# Varying an antibody against HopJ

A lone tyrosine, the site's only aromatic residue, sits on a largely helical face of HopJ, a bacterial type III effector protein. What does that face ask of an antibody Fv?

Target sequence: MTQELLKQLQSGTAKFADVIAFIDARYHHTPTAFSNGQQHNAATENQGSAKVFSFAQLNNLDRSQTLSLFAEHYAAVLATPEATDHQNIRQFMQHGWDGIRIKFEGSALTAK

Starting antibody: VH: QITLKESGPTLVKPTQTLTLTCTFSGFSKSDGVLGVSWIRQPPGKALEWLASISVNTPNDNNPSLKSRLTVTKDTSKNQVVLTMTNMDPVDTATYYCARQHLPTLFINIFGIWGQGTLVTVSS VL: DIQMTQSPSSLSTSVGDRVTITCRASQDILNNLAWYQQKPGKAPKLLIYAADKLQSGVASRFSGSGSGTDFTFTISSLQPEDVATYFCQQSWSDSMTFGQGTKLEIK

Predicted starting complex, target first:
Amino acid sequence: MTQELLKQLQSGTAKFADVIAFIDARYHHTPTAFSNGQQHNAATENQGSAKVFSFAQLNNLDRSQTLSLFAEHYAAVLATPEATDHQNIRQFMQHGWDGIRIKFEGSALTAK
Amino acid sequence: QITLKESGPTLVKPTQTLTLTCTFSGFSKSDGVLGVSWIRQPPGKALEWLASISVNTPNDNNPSLKSRLTVTKDTSKNQVVLTMTNMDPVDTATYYCARQHLPTLFINIFGIWGQGTLVTVSS
Amino acid sequence: DIQMTQSPSSLSTSVGDRVTITCRASQDILNNLAWYQQKPGKAPKLLIYAADKLQSGVASRFSGSGSGTDFTFTISSLQPEDVATYFCQQSWSDSMTFGQGTKLEIK
Repeated sequence: MTQELLKQLQSGTAKFADVIAFIDARYHHTPTAFSNGQQHNAATENQGSAKVFSFAQLNNLDRSQTLSLFAEHYAAVLATPEATDHQNIRQFMQHGWDGIRIKFEGSALTAK
Repeated sequence: QITLKESGPTLVKPTQTLTLTCTFSGFSKSDGVLGVSWIRQPPGKALEWLASISVNTPNDNNPSLKSRLTVTKDTSKNQVVLTMTNMDPVDTATYYCARQHLPTLFINIFGIWGQGTLVTVSS
Repeated sequence: DIQMTQSPSSLSTSVGDRVTITCRASQDILNNLAWYQQKPGKAPKLLIYAADKLQSGVASRFSGSGSGTDFTFTISSLQPEDVATYFCQQSWSDSMTFGQGTKLEIK
């Protein structure tokens, strides 16, 4: 299932909304605070990114595989190197998994 | 239109540090974020990926060589620099810089290569 | 690391023949496989990416197939200019690895 999603992202047939839908269909999400490089996210902020990073961690995805889950947003970041939007993508490009700190003992995602 | 060229010493003594420069030209605005990788090929042997870096990201190093490799970028000169410490005769290889292929989101594929530079490590 | 095993290590055949080279990955890499051609003294040239997608400017006699762990590269009708070493590369992991290559010669 995860492998098919990644194939669709690679071919450009899947969008970020499809990624979130895939995660939401399989996991209960608990809003979770996390740090990503210099980006600090409260539990009320950037929870799409929290879902992506938690899902990627559960599936042992490397940096590039994780970035591909952001779909068209990753493509937009690649096209705009001088911009400051999408900081969770840009920080993860720079720091990878070494820059991720999830503050709570419980997972942001629990299997349904 | 995009070209890459490796430059640096062709002979290095054991224990010395190798520094190689990849100079790139012919960029369009859409090419600026794509990564450059260093890949080497010992004579008669398989290619080995060393490291990758893009304009906006830090390097990503082969784990088996991570402590010996540093990759930096100089965007004002369109250059990526590889530094590899503690060279040994087994590091003798042709060193290439290569550029990631567009338009795929999986960017670990190399569509444009420099001509390569042979680096020999011997006394 | 993901090991890439190519077969055969060398191949000698005639102009016009069909050539088949295989590549096996030590784990599932989906369709994240590329094929390169390398002529003596030259840098590699990308022929095929994503297992079966032909790079722009590459002759249609080259093709690839496969998914998962087993992949095949085919030259439908060997031409004299196809004398080279061919190798696969997995692009699934950021720790990219290459096959050791197949040296192709003409009888």

Structures and outcomes here are computed, not measured, with each change judged by how a structure prediction rates the interface. Numbering is sequential along each chain. Every round alters the reference, meaning the best design so far.

## 1. Heavy-chain L105V and light-chain L30N

Heavy-chain L105 grazes target L9, A71, Y74 and A75, while light-chain L30 rests against target Q3 and K7. What happens with L105V and L30N together?

Predicted affinity is far lower, and the antibody cannot be placed with confidence. Losing hydrophobic surface may be responsible, but we cannot assign the loss to either change.

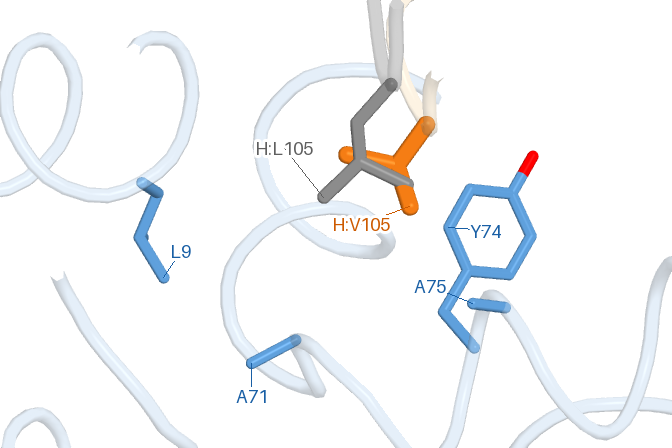
Heavy-chain L105V, with the old side chain gray, the new one orange, and target L9, A71, Y74 and A75 blue. These views use one predicted model apiece and draw its polar contacts as dashes; the text goes by what most predictions agree on, which may be fewer bonds.

## 2. Heavy-chain V55F

Heavy-chain V55 has no consistent contact with the target. Does the larger side chain of V55F matter?

Predicted affinity is about the same, so the reference stays. The ring only brushes target P81, probably burying too little to count, while heavy-chain L105 settles against target Y74.

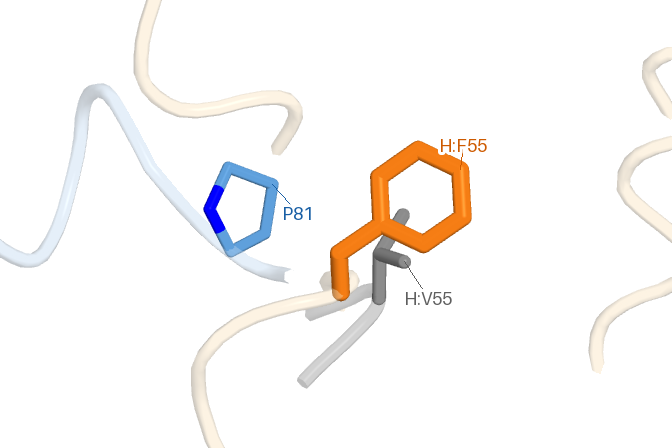
Heavy-chain V55F beside target P81.

## 3. Light-chain S93R

Light-chain S93 lightly touches target D62 and Q65. What does a positive charge, S93R, do here?

It leaves predicted affinity essentially unchanged. Arginine hydrogen-bonds to target Q65 and the backbone of target N60, but light-chain D94 loses its packing against target D62. Gains and losses may cancel.

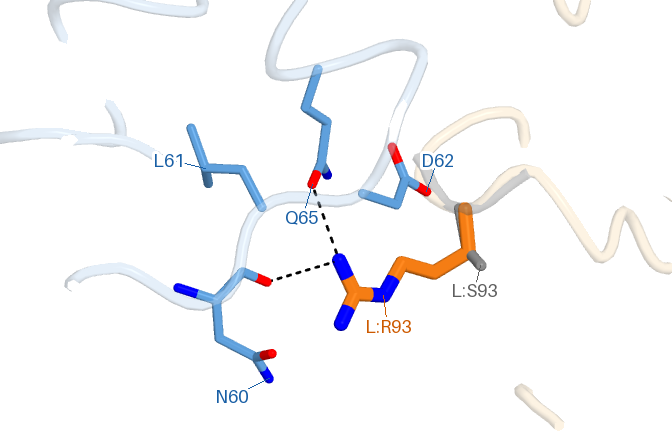
Light-chain S93R with target N60, L61, D62 and Q65.

## 4. Heavy-chain V33W and I107F

Heavy-chain V33 lies against target L78 and P81, and heavy-chain I107 skims target Y74. How does the aromatic pair V33W and I107F fare?

Predicted affinity holds level, and neither change is kept. The tryptophan retains target L78 but loses P81, and the phenylalanine meets target S64. The added bulk seems merely to trade contacts.

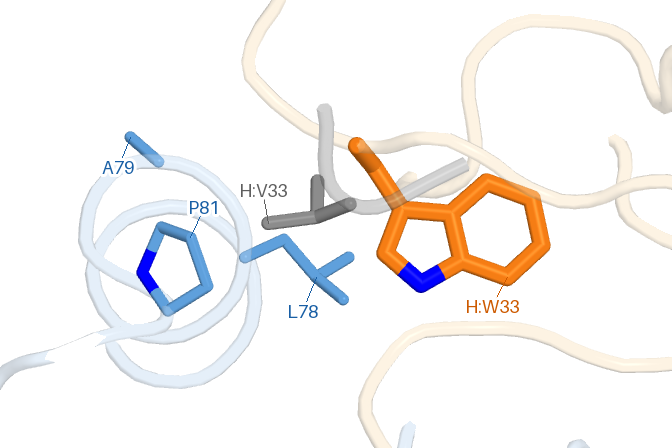
Heavy-chain V33W with target L78, A79 and P81.

## 5. Heavy-chain N56F

Heavy-chain N56 just reaches target P81. What would you expect from N56F?

Predicted affinity is far higher, and this design becomes the reference. The ring nestles among target V77, L78, P81 and M93, likely burying a hydrophobic patch that polar asparagine left uncovered. Elsewhere, heavy-chain T57 swaps packing against target M93 for a hydrogen bond to its backbone, heavy-chain L105 meets target Y74, and heavy-chain D60 loses its salt bridge to target R63.

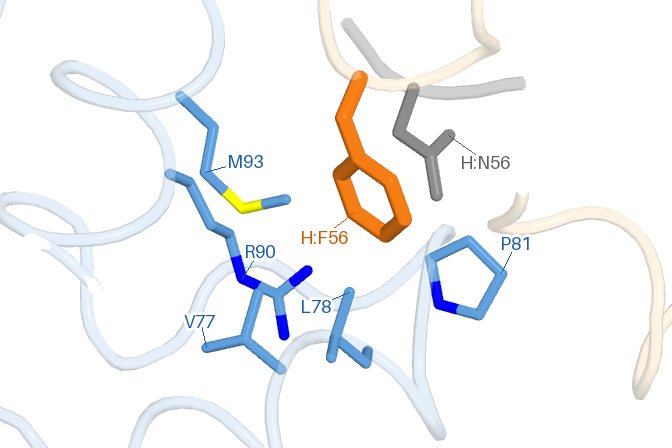
Heavy-chain N56F with target V77, L78, P81, R90 and M93.

## 6. Heavy-chain K29L

Heavy-chain K29 makes no lasting target contact. Does removing its charge with K29L register?

Predicted affinity hardly moves. Leucine also stays clear of the target, which probably explains the result, although heavy-chain T57 loses its hydrogen bond to target M93.

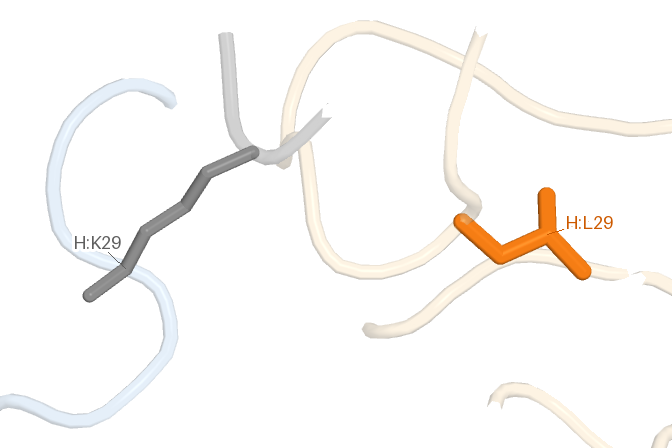
Heavy-chain K29L, with the old binder laid onto the new pose and no target residue close enough to draw.

## 7. Light-chain S93D

Return to light-chain S93, at the fringe of target D62 and Q65. What about a negative charge, S93D?

The result is a far lower predicted affinity, so serine stays. Aspartate grazes the same residues, but hydrogen bonds to the target backbone disappear, from light-chain D94 to target S64 and from heavy-chain T57 to target M93. Light-chain D94 already lies near target D62, so another acid plausibly adds repulsion that serine and arginine avoid.

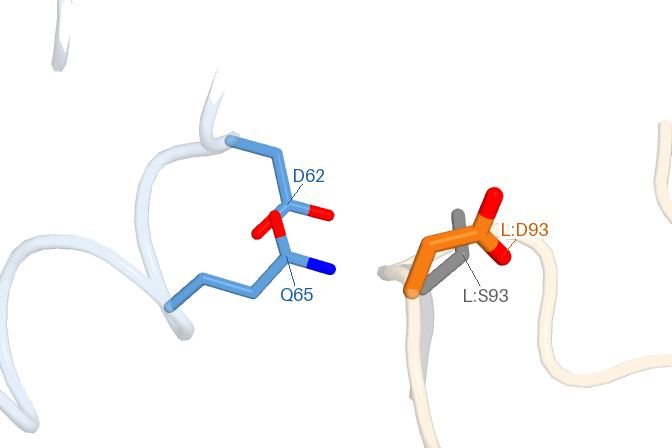
Light-chain S93D with target D62 and Q65.

## 8. Light-chain W92F

Light-chain W92 leans on target L6 and Q65, and its backbone hydrogen-bonds to that glutamine. What follows from shrinking the ring with W92F?

Predicted affinity is similar, and the reference keeps tryptophan. Phenylalanine preserves those contacts, suggesting that a smaller ring suffices. Heavy-chain F106 also meets target S68, while light-chain N31 and D94 gain hydrogen bonds to target Q10 and the target R63 backbone, respectively.

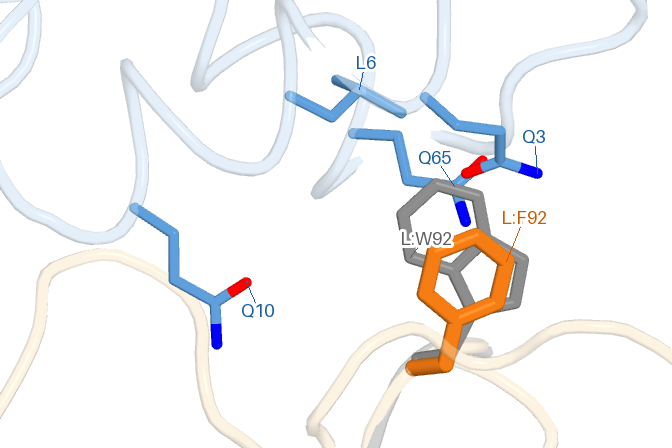
Light-chain W92F with target Q3, L6, Q10 and Q65.

## 9. Heavy-chain T57Q

Heavy-chain T57 hydrogen-bonds to the backbone of target M93. Does the longer reach of T57Q make a difference?

Predicted affinity stays about where it was. Glutamine instead lies against target R63 and hydrogen-bonds to it, apparently an even exchange. Heavy-chain F106 also reaches target S68, and light-chain D28 bonds to target Q3.

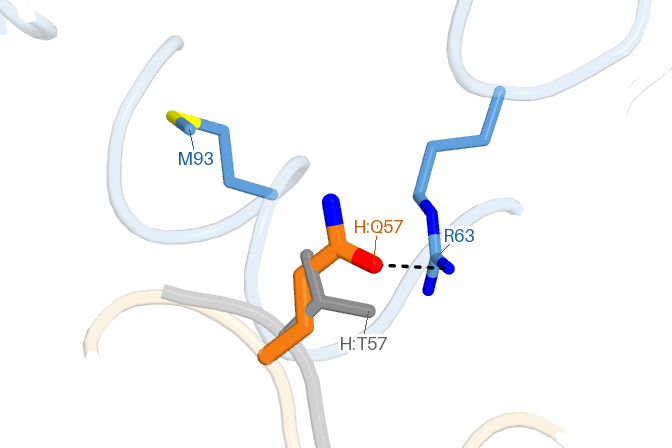
Heavy-chain T57Q with target R63 and M93.

## 10. Heavy-chain V33E

Heavy-chain V33 touches the nonpolar target residues L78 and P81. How is the charge of V33E received?

There is no clear shift in predicted affinity. Glutamate keeps target P81 and loses L78, while heavy-chain L105 picks up target A75. With tryptophan also tolerated, this position may be partly open to solvent.

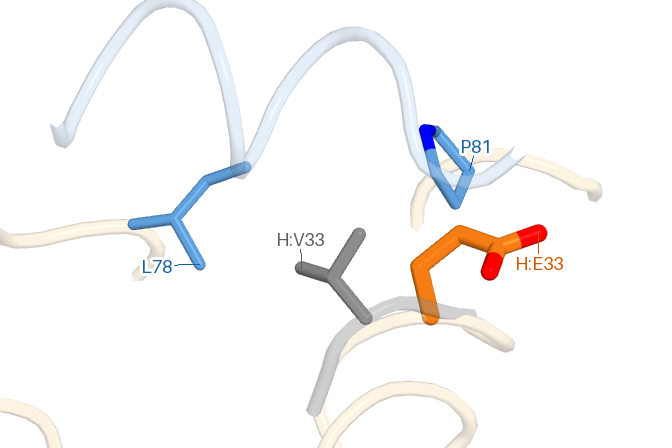
Heavy-chain V33E with target L78 and P81.

## 11. Heavy-chain L105I and G111D

Heavy-chain L105 now rests on target Y74, while heavy-chain G111 has no regular target partner. What do L105I and G111D do together?

Predicted affinity is higher, and both enter the reference. Isoleucine fits against target A71, Y74, A75 and L78, whereas the aspartate finds no steady partner. Heavy-chain F106 adds target L9 and S68, and light-chain L30 adds target Q10. Isoleucine's branching may suit this helical surface, but the round cannot separate the two changes.

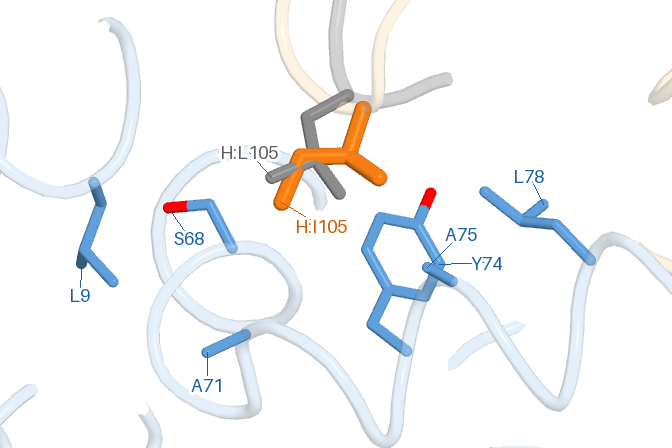
Heavy-chain L105I with target A71, Y74, A75 and L78.

## 12. Heavy-chain N108R

Heavy-chain N108 does not reliably touch the target. Where does N108R take us?

To a higher predicted affinity and a new reference. Arginine only skims target S64, and heavy-chain V33 gains packing against target P81. These small differences do not explain the gain.

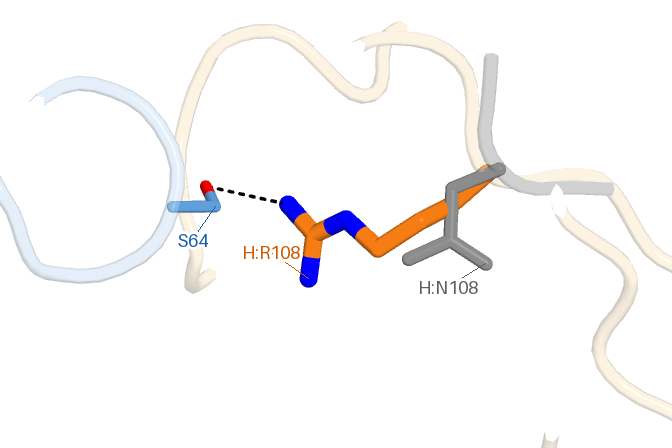
Heavy-chain N108R beside target S64.

## 13. Heavy-chain P58E

Heavy-chain P58 sits against target Q94. What if P58E replaces its rigid ring with a flexible acid?

Predicted affinity is much the same, so proline remains. Glutamate keeps the contact, which suggests the ring is dispensable, though heavy-chain V33 slips off target P81.

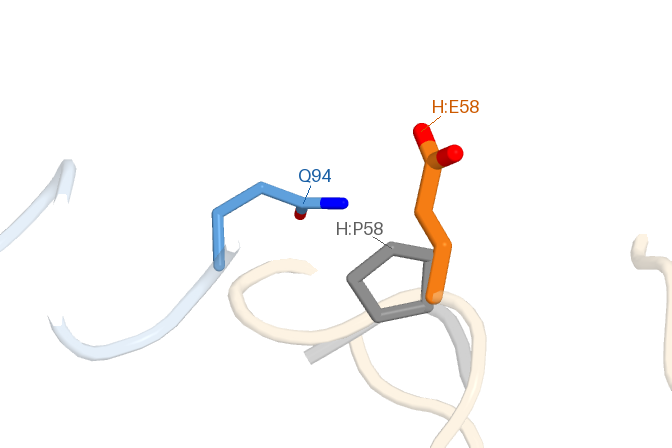
Heavy-chain P58E beside target Q94.

## 14. Light-chain L30W

Light-chain L30 now lies against target L6 and Q10. How does the bulkier L30W compare?

Predicted affinity comes out lower. Tryptophan contacts target K7, Q10 and S11, perhaps too large for leucine's place beside target L6. Light-chain N31 and W92 lose hydrogen bonds to target Q10 and Q65, respectively, and heavy-chain I105 leaves target A71. New contacts, including a salt bridge from heavy-chain K66 to target D98, evidently do not compensate.

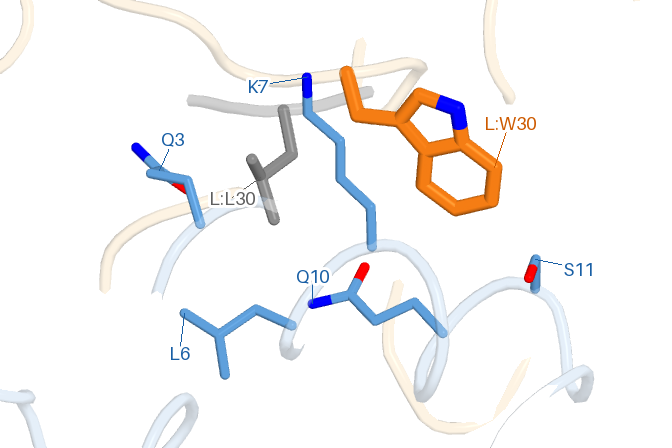
Light-chain L30W with target L6, K7, Q10 and S11.

## 15. Heavy-chain N59F

Heavy-chain N59 makes glancing contact with target R63. What does N59F bring?

Predicted affinity is practically unaltered. The ring finds no stable target contact, so it presumably has no target surface to bury.

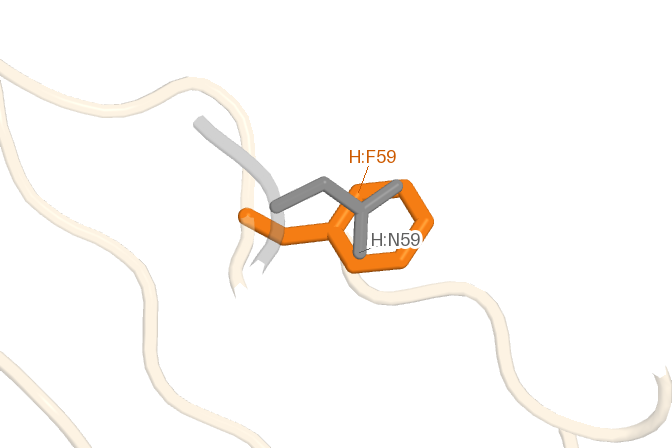
Heavy-chain N59F, with no target residue close enough to draw.

## 16. Light-chain L30H

Light-chain L30 still rests on target L6 and Q10. What about L30H, a smaller and more polar ring than tryptophan?

Predicted affinity is lower than that of the reference. Histidine lies against target K7 instead, heavy-chain I105 loses target A71 and Y74, and light-chain N31 loses its bond to target Q10. Light-chain W92 reaches that glutamine, and heavy-chain K66 again pairs with target D98. Both rings appear to shift the wider interface.

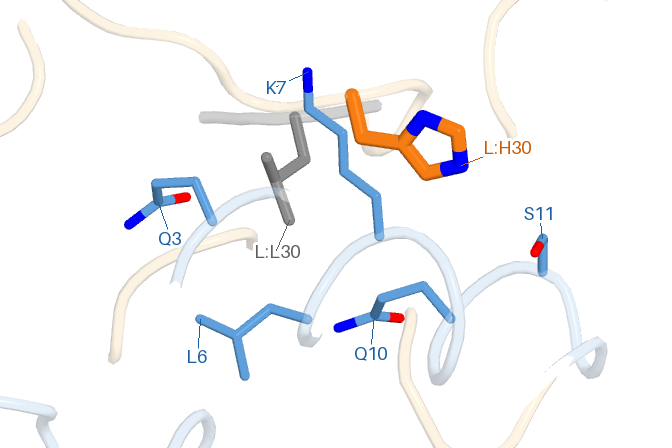
Light-chain L30H with target L6, K7, Q10 and S11.

## What this target wants

The best design comes from round 12 and carries heavy-chain N56F, L105I, N108R and G111D. Its predicted affinity is far higher than that of the start, and its interface is modelled with confidence.

Final antibody: VH: QITLKESGPTLVKPTQTLTLTCTFSGFSKSDGVLGVSWIRQPPGKALEWLASISVFTPNDNNPSLKSRLTVTKDTSKNQVVLTMTNMDPVDTATYYCARQHLPTIFIRIFDIWGQGTLVTVSS VL: DIQMTQSPSSLSTSVGDRVTITCRASQDILNNLAWYQQKPGKAPKLLIYAADKLQSGVASRFSGSGSGTDFTFTISSLQPEDVATYFCQQSWSDSMTFGQGTKLEIK

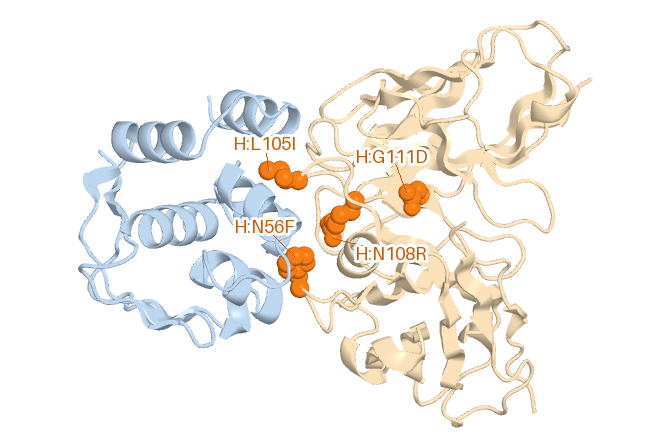
The whole final complex, with the target pale blue, the antibody pale orange, and side chains that differ from the start as orange spheres.

The predictions favor well-placed hydrophobic side chains. The clearest case is phenylalanine at heavy-chain 56, covering target V77, L78, P81 and M93. Heavy-chain I105, tested only alongside D111, covers the helix around target Y74, and heavy-chain F106 meets target Q10 and S68. Heavy-chain R108 is also favored, for reasons that remain unclear.

On the light chain, they favor leucine at 30, against target L6 and Q10, and accept tryptophan or phenylalanine at 92. Polar residues supply modelled hydrogen bonds, though these were never varied: light-chain D28 to target Q3, light-chain N31 and N32 to target Q10, and light-chain D94 to target D62 through S64.

The predictions disfavor aspartate at light-chain 93 and tryptophan or histidine at light-chain 30, as well as light-chain L30N combined with heavy-chain L105V. Heavy-chain 33, 57 and 58 tolerate the alternatives tried, and aromatic rings that find little target surface to cover bring no predicted gain.